Client: The target is the ribonuclease P protein component from Dictyoglomus.

Target sequence: MGLYFFPKEERLKKQEDFLRILREGKPYSLSKNFVVYIRKGAEKRRIGISVNKKVGKAVVRNKIKRLIREVYRLHRPYLKEDIEMLVIVKPGENIKNLDFHKVKEMLIKIWEKAGILKK

Starting minibinder sequence: DEDEAERERREKIVDIIVKKAKEEGLTDEDALKKLRKVAEEAIKNESNSSEEKADNVFEVFKSNGLLDELSQ

Folding the sequences together gives this model.
Amino acid sequence: MGLYFFPKEERLKKQEDFLRILREGKPYSLSKNFVVYIRKGAEKRRIGISVNKKVGKAVVRNKIKRLIREVYRLHRPYLKEDIEMLVIVKPGENIKNLDFHKVKEMLIKIWEKAGILKK
Amino acid sequence: DEDEAERERREKIVDIIVKKAKEEGLTDEDALKKLRKVAEEAIKNESNSSEEKADNVFEVFKSNGLLDELSQ
Repeated sequence: MGLYFFPKEERLKKQEDFLRILREGKPYSLSKNFVVYIRKGAEKRRIGISVNKKVGKAVVRNKIKRLIREVYRLHRPYLKEDIEMLVIVKPGENIKNLDFHKVKEMLIKIWEKAGILKK
Repeated sequence: DEDEAERERREKIVDIIVKKAKEEGLTDEDALKKLRKVAEEAIKNESNSSEEKADNVFEVFKSNGLLDELSQ
């Protein structure tokens, strides 16, 4: 089990967790089709992913979720421990051809802007 | 303790969320009333445009199964 493992306890599951992030979190985005709400001062680090059904078939949406989870997993050691985030993906031209490098670039820029990378 | 303008802005966001739910087929009045309450909680501190916030909140509600739960 390495530093890059994605613990199940870091996954958002309860409706109250999503509501808390939407209410108390700040939105960050590079485009209106890829928005990340980030809440600081959380007791536990968590991530949730919401991909609009109009983005594509279930296979496509699950691929996008997996790419986001993989980028998160690989950067967990460099992220602050007291944050919750909710990644929202909506349909658009910039979403059709997402790959690991594009998702990584977007997330890193957003995380830098939000100030949640460790020193 | 927030002013009238902020209350009206939040009501506008909630109205958009309810409208989107009606367009997706949620028409039961009790379900819409419950949706309104949940939406009001989700947007208490919003400063962005009403349409963008409503869209973001609605997408989360749809993805998390809230609309399906309220339809039961």

Consultant: Every structure and change in binding discussed here is a computed prediction, not a measurement.

Client: How does predicted affinity change with leucine in place of the binder's Lys53?

Consultant: It falls. Lys53, in the binder's third helix, hydrogen-bonds to the backbone of target Leu22. Leucine's side chain cannot do that, but this mutant has no reliable modelled placement, so the cause is uncertain. The starting design remains the template, the best design so far, on which each mutant is built.

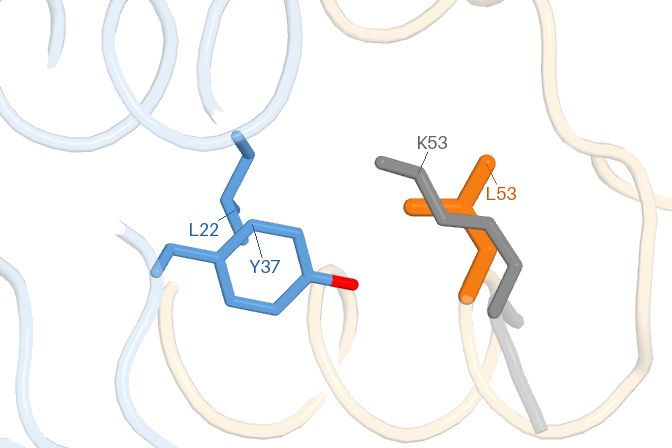
Leucine (orange) in place of binder Lys53 (gray), with target Leu22 and Tyr37 in blue. In every panel, a dashed line is a polar contact in that particular model; a bond that most other predictions lack is treated as absent in the text.

Client: Do proline in place of Asn45 and glutamate in place of Asp55 together strengthen or weaken the complex?

Consultant: They are predicted to weaken it. In the template, loop residue Asn45 grazes target Arg23, and Asp55, in the third helix, forms a salt bridge with target Lys90. The mutant's position on the target is unclear, and neither substitution can be blamed alone.

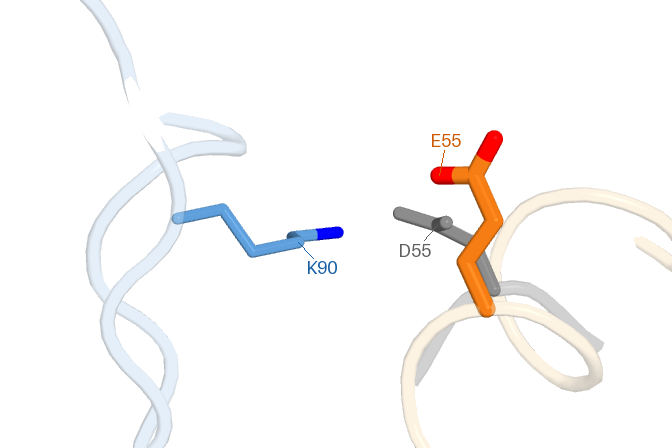
Glutamate in place of binder Asp55, with target Lys90.

Client: Tell me whether serine in place of Lys53 improves affinity.

Consultant: No, predicted affinity is about steady, and the template keeps lysine. The bond to target Leu22 disappears, so it seems dispensable. Other contacts shift, perhaps in compensation: binder Glu59 and Ser63 lose hydrogen bonds to target Ser50 while binder Asn64 gains one, and binder Glu46 bonds to target Tyr37.

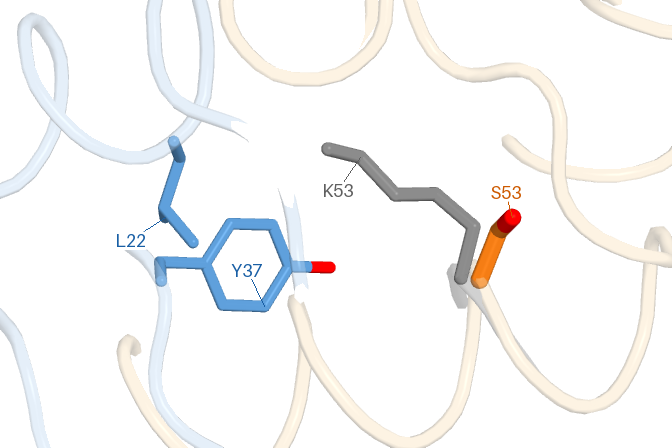
Serine in place of binder Lys53, with target Leu22 and Tyr37.

Client: Predict the effect on complex formation of lysine in place of Ala42.

Consultant: Complex formation is predicted to be disfavoured. Ala42, in the binder's second helix, rests against target Leu22 and shares a backbone hydrogen bond with target Arg23. A long, positive side chain may fit poorly so near that arginine, though there is no dependable model of the mutant complex to show it.

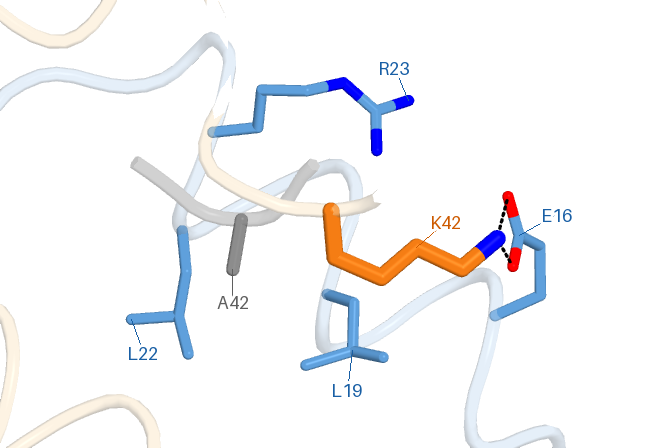
Lysine in place of binder Ala42, with target Leu19, Leu22 and Arg23.

Client: Is binding impaired by glutamine in place of Glu59?

Consultant: Not at all; predicted binding is greatly enhanced, and this mutant becomes the template. Glu59, in the binder's third helix, hydrogen-bonds to target Asn52 and, through its own backbone, to target Ser50. Glutamine keeps the Asn52 bond and, on the target, bonds to the Ser50 side chain and the backbones of Ser50 and Val89. Its amide can donate hydrogen bonds as well as accept them, which probably suits this exposed backbone better than a carboxylate does.

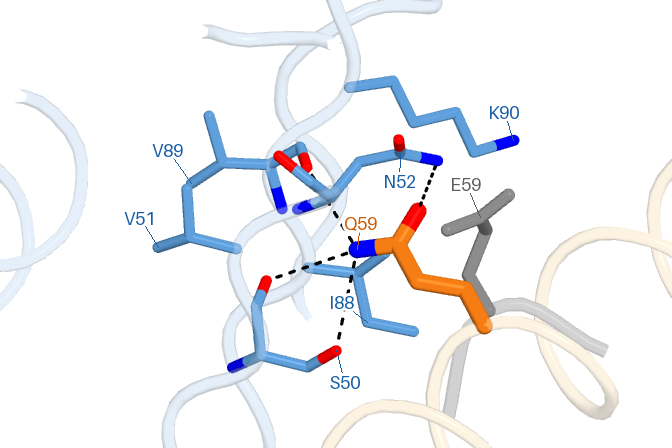
Glutamine in place of binder Glu59, with target Ser50, Asn52, Val89 and Lys90.

Client: Relative to the template, would serine in place of Ala42 plus arginine in place of Lys44 raise or lower binding?

Consultant: They would be expected to lower it sharply. Binder Ala42 lies against target Leu22, and Lys44, in the following loop, against target Arg23. Added polarity beside the leucine or one arginine facing another could be unfavourable, but the substitutions come together and yield no trustworthy bound structure.

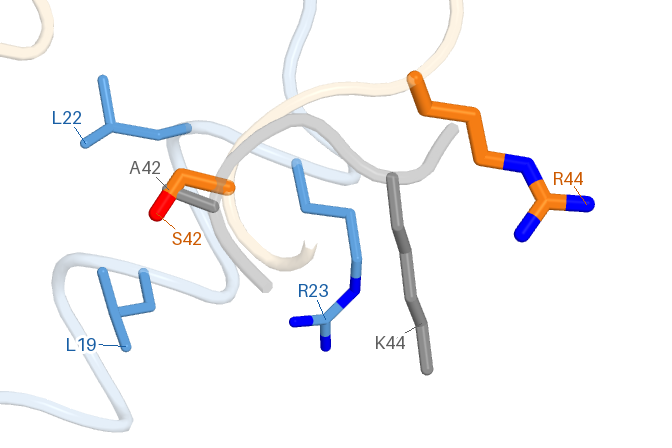
Serine in place of binder Ala42 and arginine in place of Lys44, with target Leu19, Leu22 and Arg23.

Client: Describe the change in predicted affinity with leucine in place of Val38.

Consultant: Predicted affinity rises, and Leu38 joins the template. Valine at this second-helix position sits against target Leu19, whereas leucine only brushes it, so the contacts do not explain the gain. Leucine's greater preference for helices may contribute.

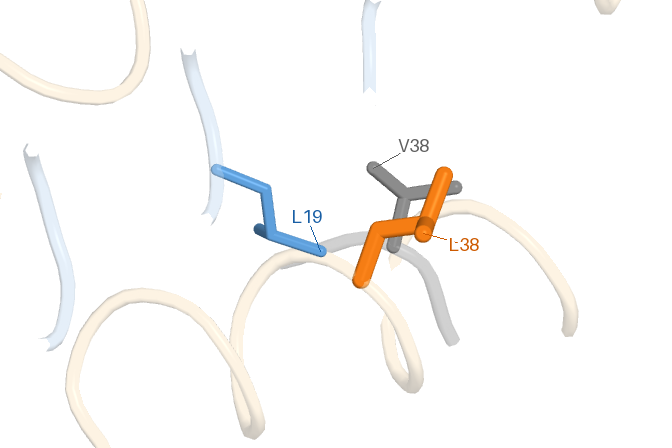
Leucine in place of binder Val38, with target Leu19.

Client: Does glycine in place of Lys44 strengthen or weaken the complex?

Consultant: It strengthens the modelled complex and is carried forward. This loop position gives up most of its contact with target Arg23, and binder Glu41 trades its salt bridge to that arginine for a backbone hydrogen bond. Meanwhile binder Glu46 gains contact with target Pro27 and a hydrogen bond to target Tyr37. Glycine's flexibility may let the loop settle there, and removing a positive charge near the arginine may help too.

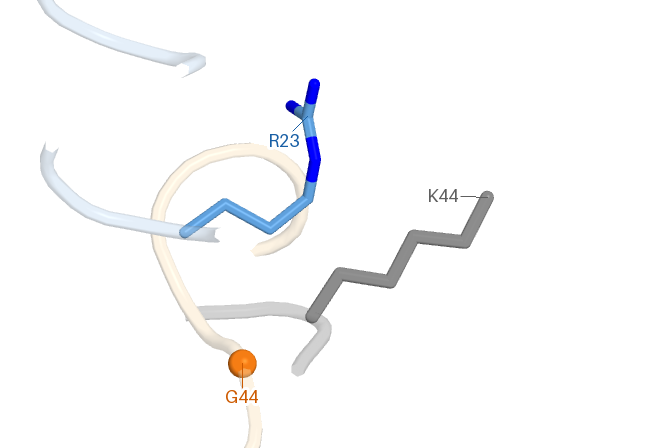
Glycine in place of binder Lys44, with target Arg23 and the earlier binder superimposed on the new pose.

Client: Can you tell me whether isoleucine in place of Val57 improves affinity?

Consultant: No, predicted affinity drops. Both side chains reach from the third helix to target Leu22, so the contacts offer no explanation. There may be little room for the extra carbon.

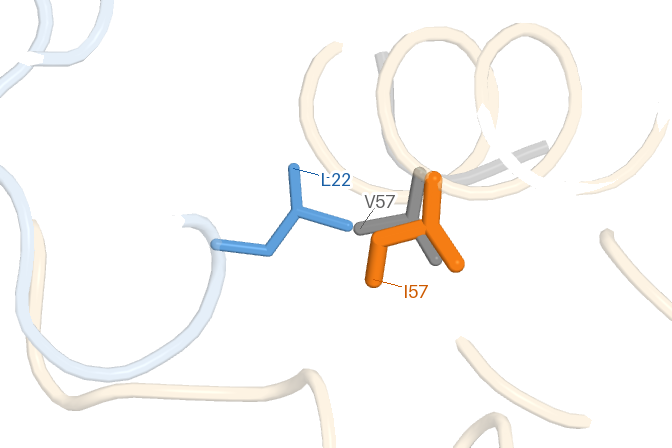
Isoleucine in place of binder Val57, with target Leu22.

Client: What is the predicted outcome for complex formation with alanine in place of Val60?

Consultant: It is predicted to be strongly disfavoured. From the binder's third helix, Val60 nestles among target Phe18, Leu22, Leu86 and Ile88. Alanine reaches only Leu22, probably leaving this hydrophobic patch underfilled, and new contacts elsewhere do not make up for it.

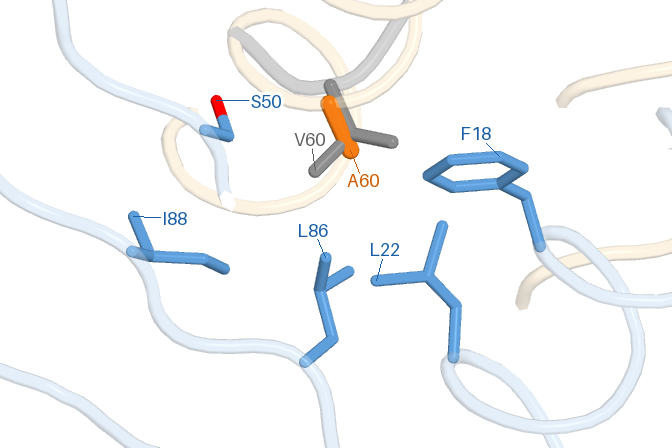
Alanine in place of binder Val60, with target Phe18, Leu22, Leu86 and Ile88.

Client: Is binding impaired by leucine in place of Ile43?

Consultant: Yes, predicted binding is badly impaired. Binder Ile43 only skims target Arg23, and leucine makes no consistent target contact. However, Glu46 in the same loop loses its hold on target Pro27 and Tyr37, suggesting that isoleucine matters indirectly, by shaping the loop.

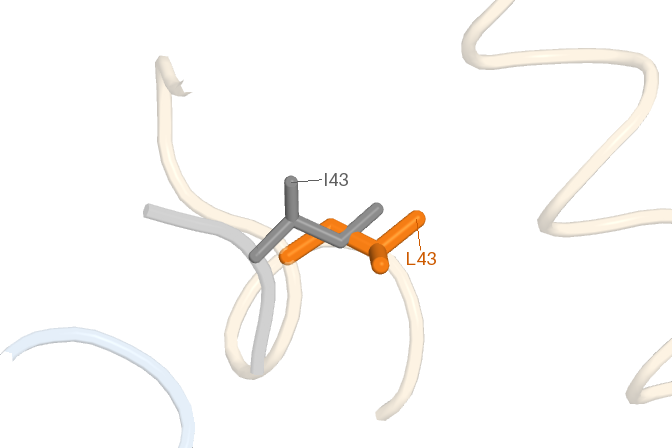
Leucine in place of binder Ile43, with no target residue near enough to show.

Client: Would valine in place of Leu38 plus proline in place of Glu46 raise or lower binding relative to the template?

Consultant: Lower it, according to the prediction. Valine restores packing against target Leu19, but proline loses the glutamate's contacts with target Pro27 and Tyr37, and binder Ala42 comes away from target Leu22. Valine has already fared worse than leucine here, so proline cannot take all the blame.

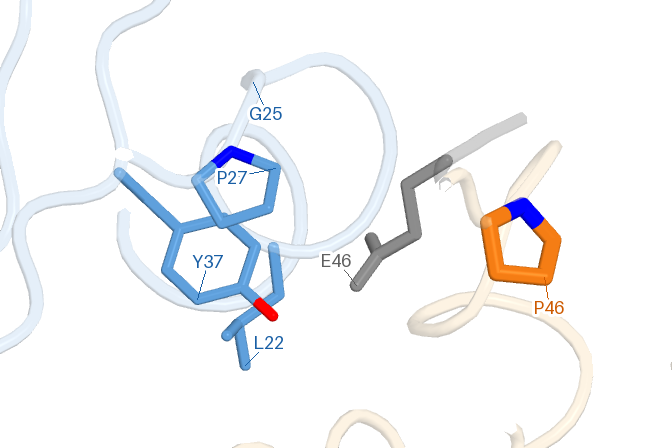
Proline in place of binder Glu46, with target Leu22, Pro27 and Tyr37.

Client: What happens to predicted affinity with histidine in place of Gln59?

Consultant: It falls steeply. Histidine still bonds to target Asn52 and leans on target Lys90, but the bonds to target Ser50 and Val89 vanish, as does binder Ser63's bond to Ser50. The ring apparently cannot put its polar atoms where glutamine's amide does.

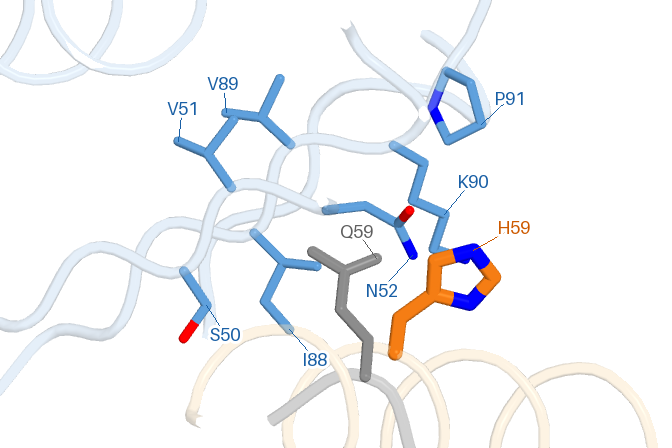
Histidine in place of binder Gln59, with target Ser50, Asn52, Val89 and Lys90.

Client: Is the complex stronger or weaker with asparagine in place of Glu46?

Consultant: Weaker, as modelled. The shorter side chain leaves target Pro27 and Tyr37 and bonds to the backbone of target Gly25. Binder Asn48 takes over the hydrogen bond to Tyr37, so the cost may lie in the lost packing or charge.

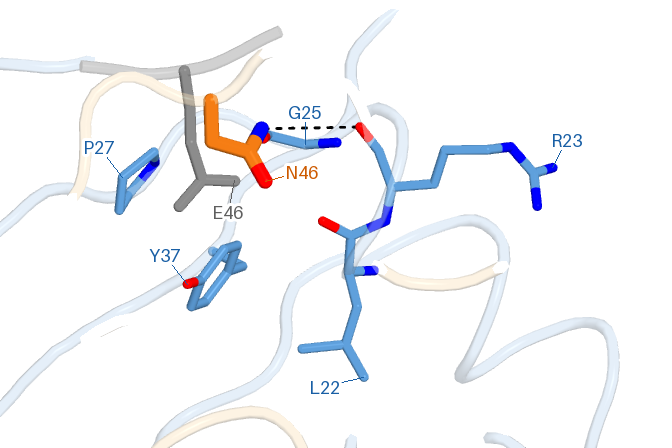
Asparagine in place of binder Glu46, with target Gly25, Pro27 and Tyr37.

Client: Tell me whether aspartate in place of Asn64 improves affinity.

Consultant: No, predicted affinity drops a long way. Either residue at this third-helix position lies against target Phe18, so contacts alone do not account for it. A plausible reason is the cost of holding a negative charge against a nonpolar aromatic ring.

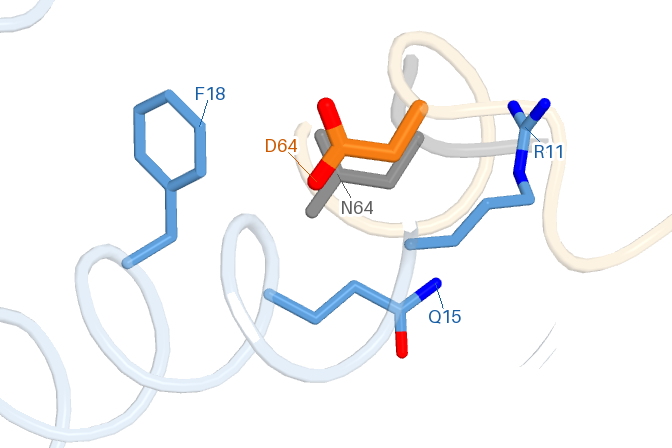
Aspartate in place of binder Asn64, with target Arg11, Gln15 and Phe18.

Client: Predict how alanine in place of both Leu38 and Ile43 affects complex formation.

Consultant: It is predicted to be heavily disfavoured. Both positions touch the target only lightly before and after, 38 at target Leu19 and 43 at target Arg23, so direct contacts explain little. The larger side chains may support the binder's own fold, but their contributions cannot be separated here.

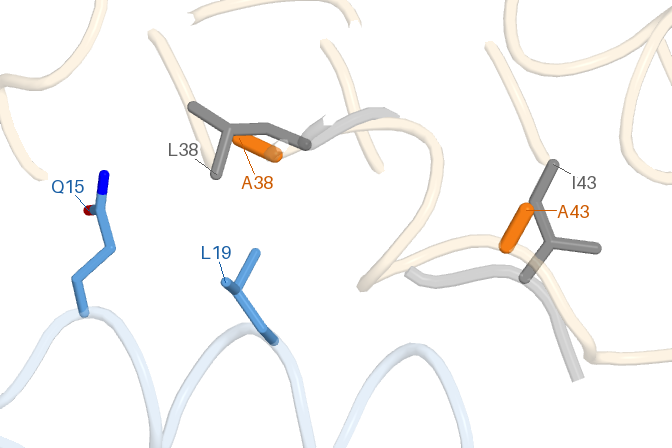
Alanine in place of binder Leu38 and Ile43, with target Gln15 and Leu19.

Client: Does tyrosine in place of Gln59 impair binding?

Consultant: Yes, predicted binding is impaired. Tyrosine rests against target Asn52 and Lys90 but makes none of glutamine's hydrogen bonds. The penalty is smaller than histidine's, so size is unlikely to be the whole story; a new bond from binder Asn64 to target Ser50 may soften the loss.

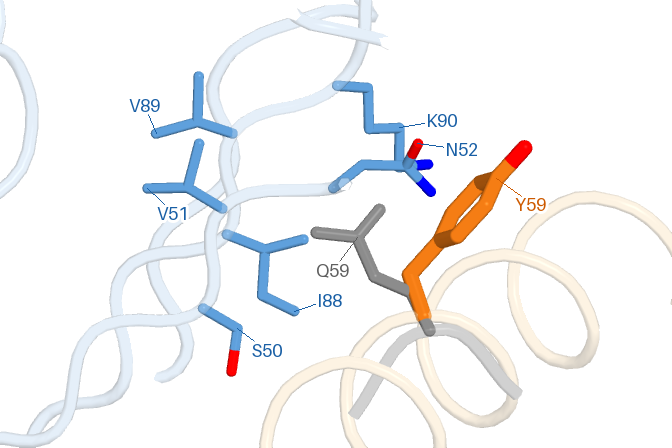
Tyrosine in place of binder Gln59, with target Ser50, Asn52, Val89 and Lys90.

Client: Compared with the template, would glutamine in place of Glu41 be expected to raise or lower binding?

Consultant: Neither; predicted binding is about unchanged, so glutamate stays. This second-helix residue bonds to target Arg23 through its backbone, which glutamine preserves while adding contact with target Leu19. The charge seems unimportant in this template.

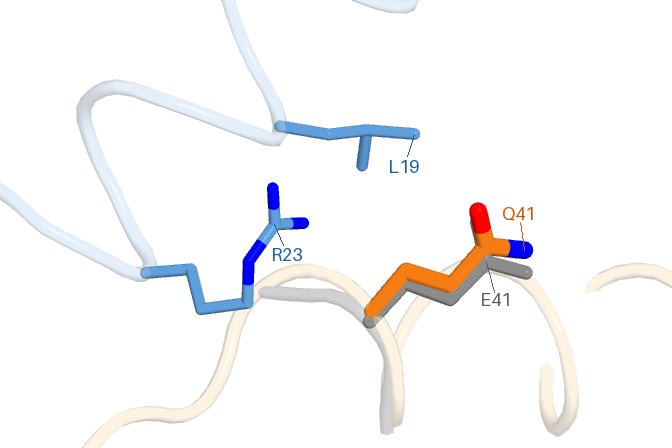
Glutamine in place of binder Glu41, with target Leu19 and Arg23.

Client: Describe the change in predicted affinity with glutamine in place of Asn48 and isoleucine in place of Leu66.

Consultant: Predicted affinity rises, and both enter the template. In the binder's loop, Asn48 hardly reaches target Pro27 and Tyr37, while the longer glutamine lies against the proline and hydrogen-bonds to the tyrosine, which binder Glu46 releases. In the fourth helix, Leu66 only grazes target Gln15, whereas isoleucine settles against target Gln15 and Phe18. Either substitution or both could supply the gain.

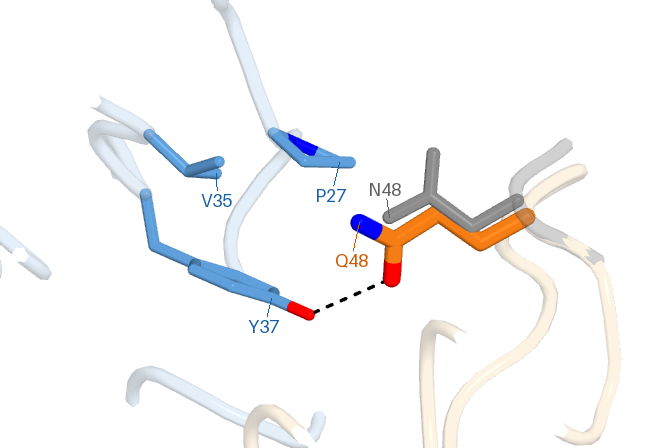
Glutamine in place of binder Asn48, with target Pro27, Val35 and Tyr37.

Client: Which design is best overall?

Consultant: The one carrying Leu38, Gly44, Gln48, Gln59 and Ile66. It is predicted to bind far better than the starting design, and its interface is modelled with confidence.

Final sequence: DEDEAERERREKIVDIIVKKAKEEGLTDEDALKKLRKLAEEAIGNESQSSEEKADNVFQVFKSNGILDELSQ

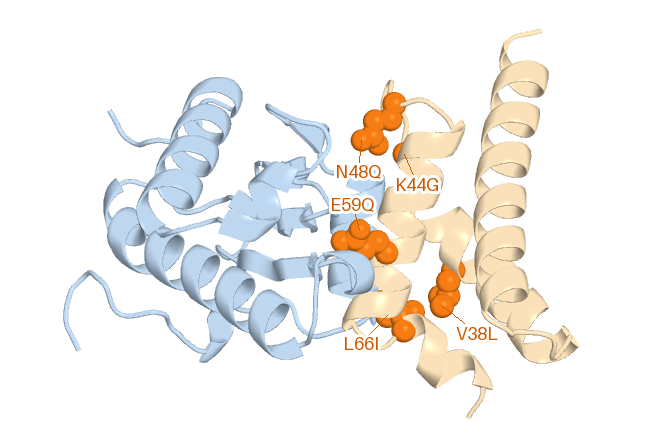
The whole final complex, with the target pale blue, the binder pale orange and side chains that differ from the start as orange spheres.

Client: What does this target want from a binder?

Consultant: The predictions favour an interface carried by the binder's third helix. Position 60 needs enough hydrophobic bulk, as valine provides, to cover target Phe18, Leu22, Leu86 and Ile88. Position 59 does best with glutamine, whose amide bonds to target Ser50, Asn52 and Val89; glutamate, histidine and tyrosine all fare worse. Valine is preferred to isoleucine at 57, and neutral asparagine to aspartate at 64, beside target Phe18.

Around that core, they favour leucine at 38, a small alanine at 42, and a loop with Ile43 and Gly44 that brings long polar side chains to target Pro27 and Tyr37. Binder Gln48 and Ile66 are supported only as a pair. Position 41 tolerates glutamine, and 53 tolerates serine but not leucine. The changes to avoid are shrinking 60, putting a ring at 59, adding negative charge at 64, placing lysine at 42, and replacing binder Ile43 merely because it makes so little contact with the target.